Substitutions in a nanobody against a bacterial toxin

The target was a bacterial toxin, with the sequence: MARFEYNSEKSKTNKERHGIDFDEARELWEGTHVIIPAKNVLGENRYAILGLVRKRVHMAIYTERGAGIRIISCHKADKRWVNLYEKSIKG

The starting nanobody, numbered sequentially rather than by an antibody scheme: QVQLQESGGGLVQAGGSLRLSCAASGHTSSLSLMGWFRQAPGKEREFVGAIRVVLGKASYADSVKDRFTISRDNAKNTVYLEMNNLKPEDTAVYYCAAGFFYGKSSRKPEGYAYWGQGTQVTVSS

Backbone model:
Amino acid sequence: MARFEYNSEKSKTNKERHGIDFDEARELWEGTHVIIPAKNVLGENRYAILGLVRKRVHMAIYTERGAGIRIISCHKADKRWVNLYEKSIKG
Amino acid sequence: QVQLQESGGGLVQAGGSLRLSCAASGHTSSLSLMGWFRQAPGKEREFVGAIRVVLGKASYADSVKDRFTISRDNAKNTVYLEMNNLKPEDTAVYYCAAGFFYGKSSRKPEGYAYWGQGTQVTVSS
Repeated sequence: MARFEYNSEKSKTNKERHGIDFDEARELWEGTHVIIPAKNVLGENRYAILGLVRKRVHMAIYTERGAGIRIISCHKADKRWVNLYEKSIKG
Repeated sequence: QVQLQESGGGLVQAGGSLRLSCAASGHTSSLSLMGWFRQAPGKEREFVGAIRVVLGKASYADSVKDRFTISRDNAKNTVYLEMNNLKPEDTAVYYCAAGFFYGKSSRKPEGYAYWGQGTQVTVSS
């Protein structure tokens, strides 16, 4: 099982602002998803994942931590990312 | 860009075991899925199995489900295919593949962006 970690205060803030905490965000990795190429931020590589949570396309930002990942943020995807997700699953 | 290199192929007796390795290098952190395909002479490339990189969960073609195991090294970008109870029909060139998508096309070659050179597995009677 992959190791997930996150800052608990950021997870709480994310739920307040976006209606999803980082425990729920783990669902993105369970179903159909696409990973967006890395962007270097302050010396670390950050990645985006697009997938479904509660039947809606969401995006989470994450970084690698050892053999696992650290979730940084999660929110409903905007139209541009929803379109990319749907094109990816249509193959 | 991702580069994949298979190793561990060879000649083995029926009923025997073999372990293939696939080392990934380059921009491997964007990978969602790494998998194995095989191609016997005169046949199309067929799905063997794949592992979801972050979750570490593997899935397999029905023909190999109880005999083959895919695992990933936590510290390395290396995926393994452990093949047990090998049969002559398992003879093929085995290819490692990787992509940044997971979904229905993940059992098809078209769902993978990167491919290795292949490693030969020959199972003799």

All structures and binding outcomes here were computed, and none was measured.

The first mutant, S105R in CDR3, was predicted to bind more tightly than the starting design. The serine had made no lasting contact with the toxin. The arginine hydrogen-bonded to the backbone of target S88 and rested against G91, so its length probably brought the toxin's C-terminal end within reach. This mutant became the template.

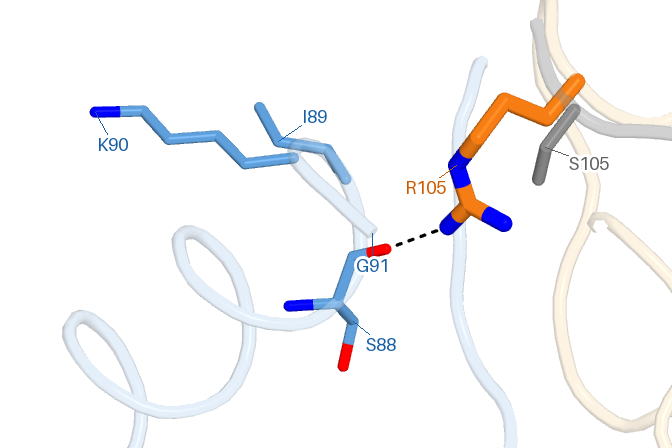
S105R near target S88, I89, K90 and G91, with the old side chain in gray, the new one in orange and target residues in blue. Dashes in these pictures mark polar contacts in a single prediction; the description keeps to bonds found in a majority of the models.

Combining L31Y and S32K in CDR1 with L55I in CDR2 greatly reduced predicted binding. No reliable complex could be modelled. In the template, binder L31 had grazed target I35, binder S32 had hydrogen-bonded to target H33 and lain against I35, and binder L55 had met target F4, W29 and E30. The larger CDR1 side chains may have crowded the interface, but no single substitution could be blamed. The template was kept.

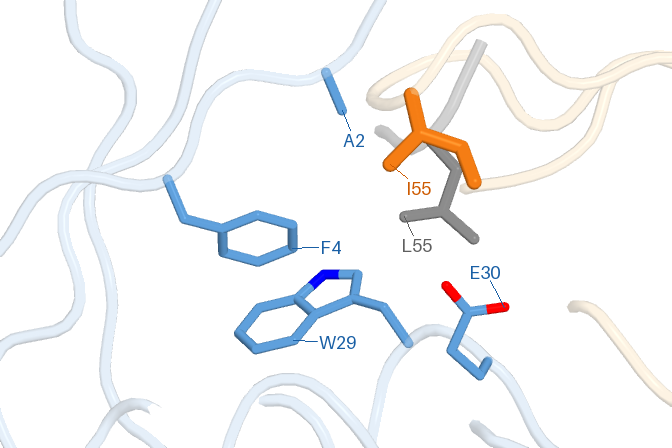
L55I, laid onto the template's pose, with target A2, F4, W29 and E30.

With V54T in CDR2, predicted affinity decreased sharply. The valine had sat against target W29 and I69, whereas the mutant could not be placed with confidence. Threonine has nearly the same shape but carries a hydroxyl in place of a methyl. This suggested that the hydrophobic patch needed a nonpolar partner, and valine stayed.

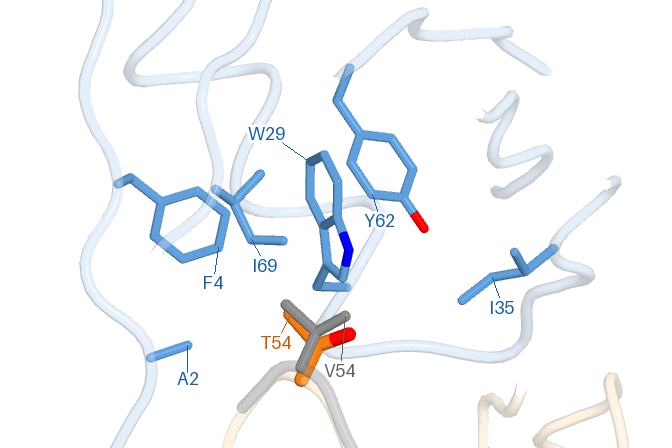
V54T among target A2, F4, W29, I35, Y62 and I69.

The mutant carrying S32D in CDR1 with F100Y and Y102F in CDR3 was predicted to bind far more weakly. Its position on the toxin was uncertain. Binder F100 and Y102 had formed main-chain hydrogen bonds with target I35 and H33 respectively, and Y102 had also lain against G31 and H33. Aromatic swaps can in principle preserve such bonds, while aspartate put a charge where binder S32 had met target H33 and I35. These effects could not be separated, and all three substitutions were dropped.

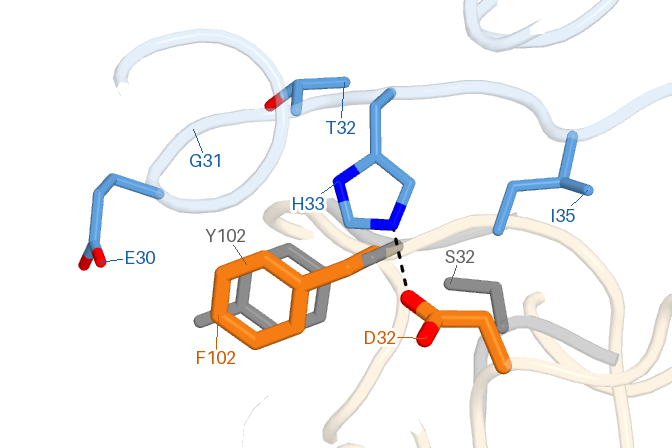
Y102F and S32D with target E30, G31, T32, H33 and I35.

Predicted binding was reduced by L55Y in CDR2. The tyrosine kept the leucine's contacts with target F4, W29 and E30 and added a hydrogen bond to E30, while binder F100 gained contact with target I35. However, the salt bridge from binder K57 to target E30 disappeared. The new hydrogen bond may have been a poor exchange for that charge pair, and the template retained leucine.

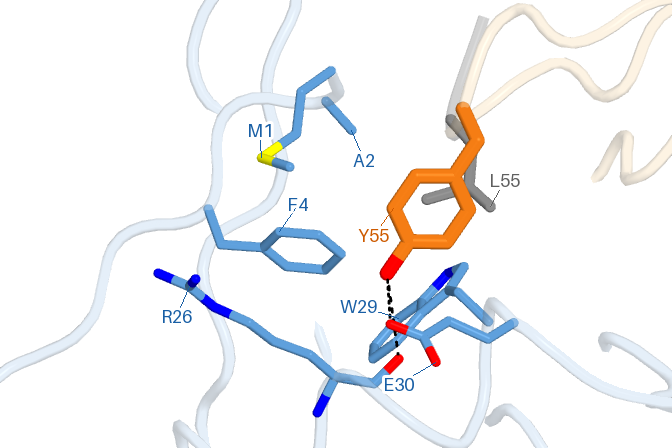
L55Y with target M1, A2, F4, R26, W29 and E30.

G103Y in CDR3 caused a large decrease in predicted affinity. The glycine had only brushed target T32, and the tyrosine mutant yielded no dependable model of the complex. Glycine takes little room and allows backbone angles that other residues resist, so either space or loop shape may have been the obstacle. The substitution was discarded.

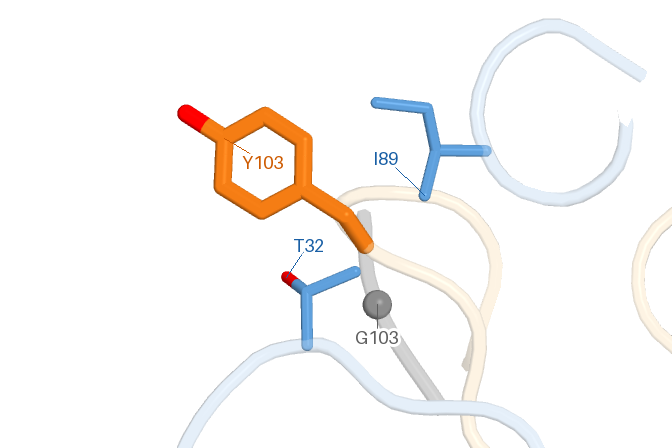
G103Y, laid onto the template's pose, near target T32 and I89.

For S29F in CDR1, predicted binding was improved. The serine had touched target Y47 and hydrogen-bonded to it. Phenylalanine gave up the bond but lay against both Y47 and E64, and the larger surface covered by its ring probably outweighed the loss. S29F joined S105R in the template.

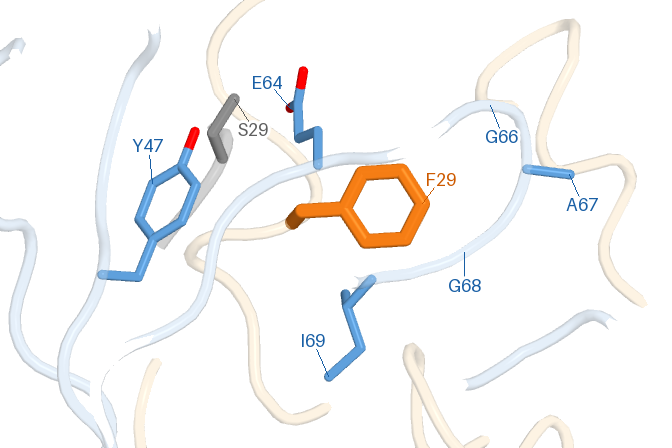
S29F with target Y47, E64, G66, A67, G68 and I69.

Predicted affinity increased with F100R in CDR3. Like the phenylalanine, the arginine formed a main-chain hydrogen bond with target I35 and leaned on I35 and P37. The unchanged contacts did not explain the gain, although they showed that arginine's long aliphatic stem could stand in for a ring here. The substitution was carried forward.

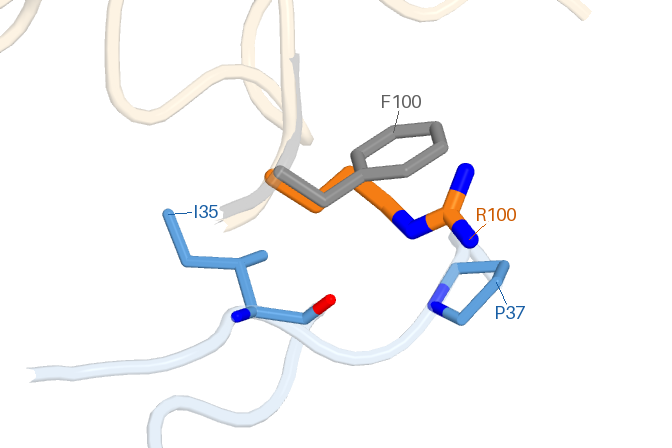
F100R beside target I35 and P37.

A mutant with L55V in CDR2 and F101V and K104D in CDR3 was predicted to bind more tightly. Binder V55 kept target W29 and E30 but exchanged F4 for M1. Binder V101 kept target S88 and I89 and met V34 instead of T32, which binder Y102 now touched. Binder K104 had lacked a stable partner, whereas D104 lay against target I89 and K90 and formed a main-chain hydrogen bond with I89. Binder R105 lost its bond to the backbone of target S88.

The smaller residue at 101 may have let CDR3 settle closer, and an acid plausibly suited the neighborhood of target K90 better than another lysine. This mutant alone could not divide the credit, and all three substitutions entered the template.

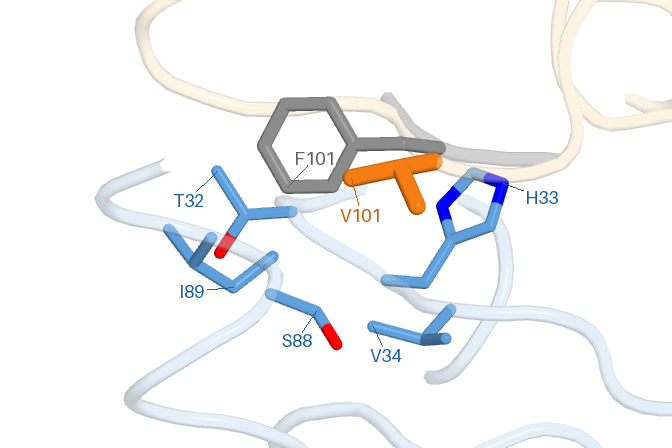
F101V with target T32, H33, V34, S88 and I89.

V55H in CDR2 reduced predicted binding. The histidine still touched target M1 and E30 and gained a main-chain hydrogen bond with M1, but it lost the valine's contact with W29. The salt bridge between binder K57 and target E30 also broke, as it had with tyrosine. A polar ring at 55 seemed to interfere with that pair, and valine was retained.

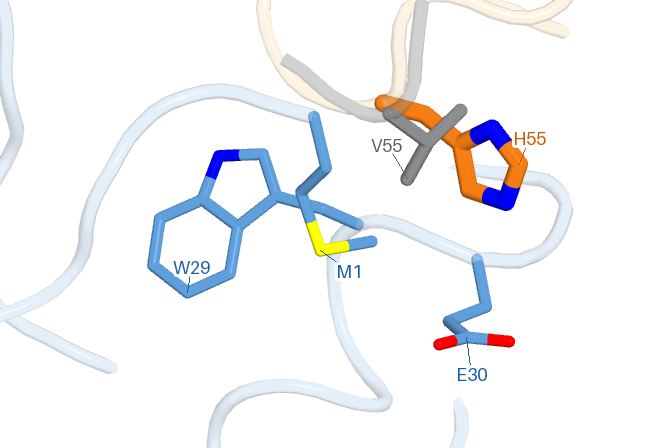
V55H with target M1, W29 and E30.

The reversion V101F in CDR3 was predicted to bind more weakly. Phenylalanine touched target T32 and I89 but lacked the valine's contacts with V34 and S88. Binder D104 lost its main-chain bond to target I89, binder Y102 left target T32, and binder V55 left target M1. New hydrogen bonds from binder R100 and R105 to the target backbone evidently did not compensate. Because only position 101 changed, this supported a contribution from valine itself, which stayed in the template.

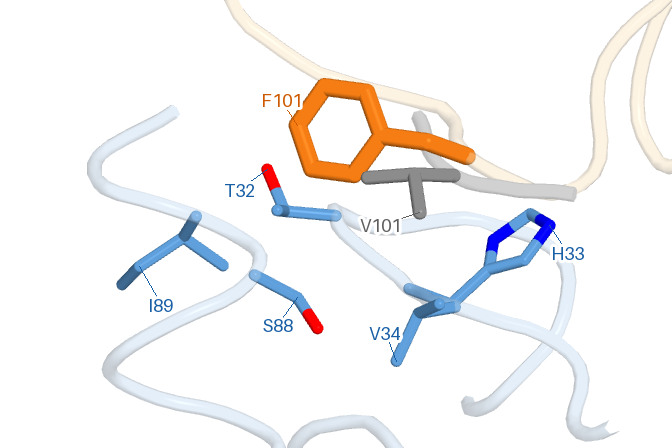
V101F with target T32, H33, V34, S88 and I89.

When V101H was introduced, predicted affinity decreased greatly. The histidine kept target V34 but lost S88 and I89. Binder D104 lost both its main-chain bond to target I89 and its contact with K90, and binder Y102 parted from target T32, although binder R105 regained its bond to target S88. A polar ring was probably a poor match for the hydrophobic V34 and I89, so the template was left as it was.

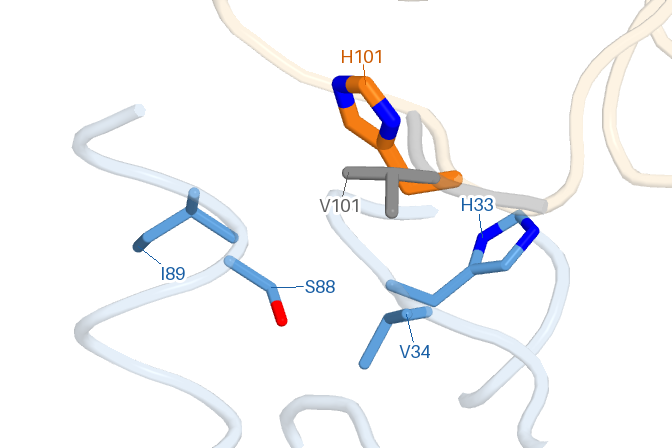
V101H with target H33, V34, S88 and I89.

V101Y gave a mutant whose predicted binding was reduced. Of the valine's target partners, tyrosine kept only I89. In CDR2, V54 lost a main-chain bond to target A2, V55 lost target M1, and R52 replaced K57 in the salt bridge to target E30. Binder R105 again bonded to the backbone of target S88. None of the rings tried at 101 reached V34 and I89 together, which suggested that valine's compact shape mattered. It was kept.

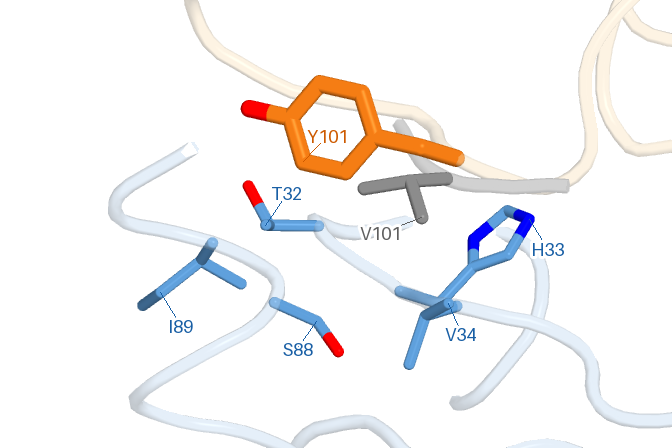
V101Y with target T32, H33, V34, S88 and I89.

Predicted affinity decreased with G103D in CDR3. The glycine had skimmed target T32 and I89, and the aspartate added only a glancing contact with S88. Binder R105 gained a bond to the backbone of target S88, but binder V101 came away from target S88 and I89, and binder V55 from target M1. Together with the tyrosine result, this suggested that a side chain at 103 disturbed the seating of the loop. Glycine remained.

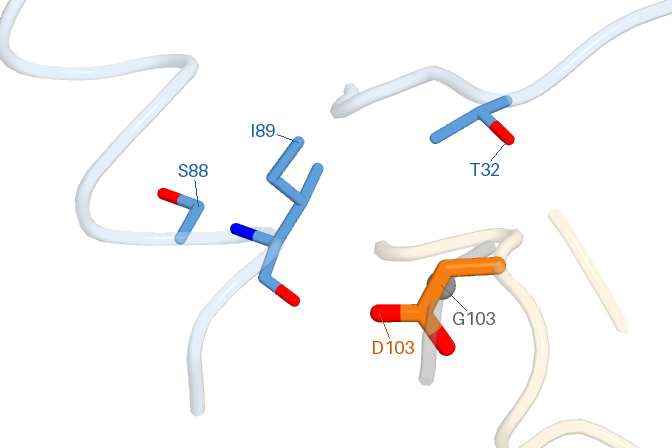
G103D near target T32, S88 and I89.

Together, H27N and S30I in CDR1 and R52Y in CDR2 strongly reduced predicted binding. The mutant had no trustworthy bound arrangement. In the template, binder H27 had hydrogen-bonded to target N45, binder S30 had rested on target Y47, and binder R52 had hydrogen-bonded to the backbone of target E30. Contacts in both loops were altered at once, so the cause remained unresolved, and none of the substitutions was adopted.

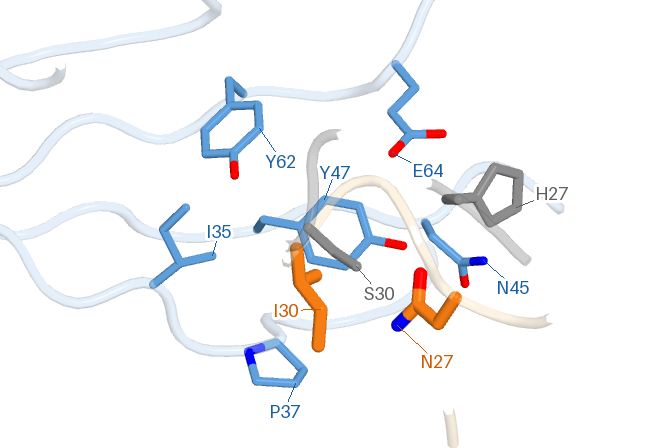
S30I and H27N, laid onto the template's pose, with target I35, P37, N45, Y47, Y62 and E64.

The S32Y mutant in CDR1 was predicted to bind much more weakly. The serine had sat against target H33 and hydrogen-bonded to it, while the tyrosine left the complex poorly defined. Tyrosine also has a hydroxyl, but holds it much farther from the backbone, so the site probably needed a small residue. The lysine and aspartate mutants agreed with this, though they had carried other changes. Serine was retained.

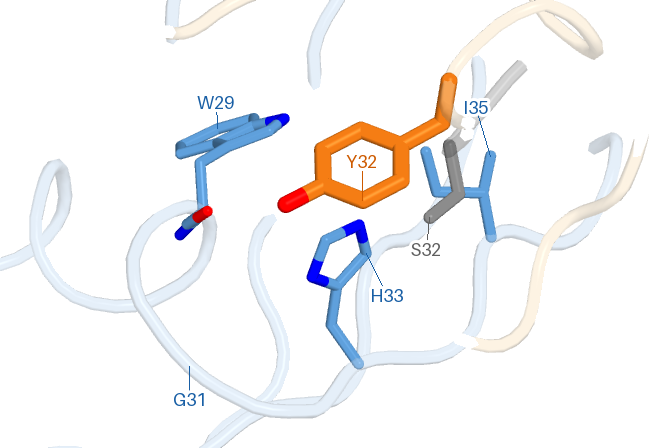
S32Y, laid onto the template's pose, with target W29, G31, H33 and I35.

The best design carried S29F, L55V, F100R, F101V, K104D and S105R. It had a confidently modelled interface and was predicted to bind far more tightly than the starting nanobody.

Its sequence was: QVQLQESGGGLVQAGGSLRLSCAASGHTFSLSLMGWFRQAPGKEREFVGAIRVVVGKASYADSVKDRFTISRDNAKNTVYLEMNNLKPEDTAVYYCAAGRVYGDRSRKPEGYAYWGQGTQVTVSS

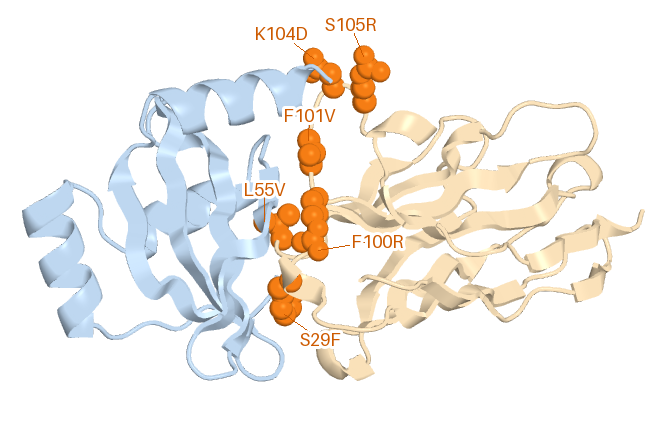
The whole final complex, with the target in pale blue, the binder in pale orange and side chains that differ from the start as orange spheres.

In CDR1, the predictions favored phenylalanine at 29, which in the final model lay against target A2, E64 and A67 to I69, and a small serine at 32 to bond with target H33. In CDR2 they favored nonpolar valine at 54 against target F4, W29 and I69, and an aliphatic residue at 55 that left binder K57 paired with target E30. Binder H27, S30 and R52 also made contacts but were never tested singly.

In CDR3, binder R100 and Y102 formed main-chain bonds with target I35 and H33, with arginine preferred to phenylalanine at 100. The predictions favored compact valine at 101 against target V34 and I89, glycine at 103, and a long arginine at 105 to reach the toxin's C-terminus. Binder D104 engaged target I89 and K90, though its own contribution was not isolated. The changes to avoid, by these predictions, were bulk at 32, a hydroxyl at 54, polar rings at 55, aromatic rings at 101, and a bulky or acidic side chain at 103.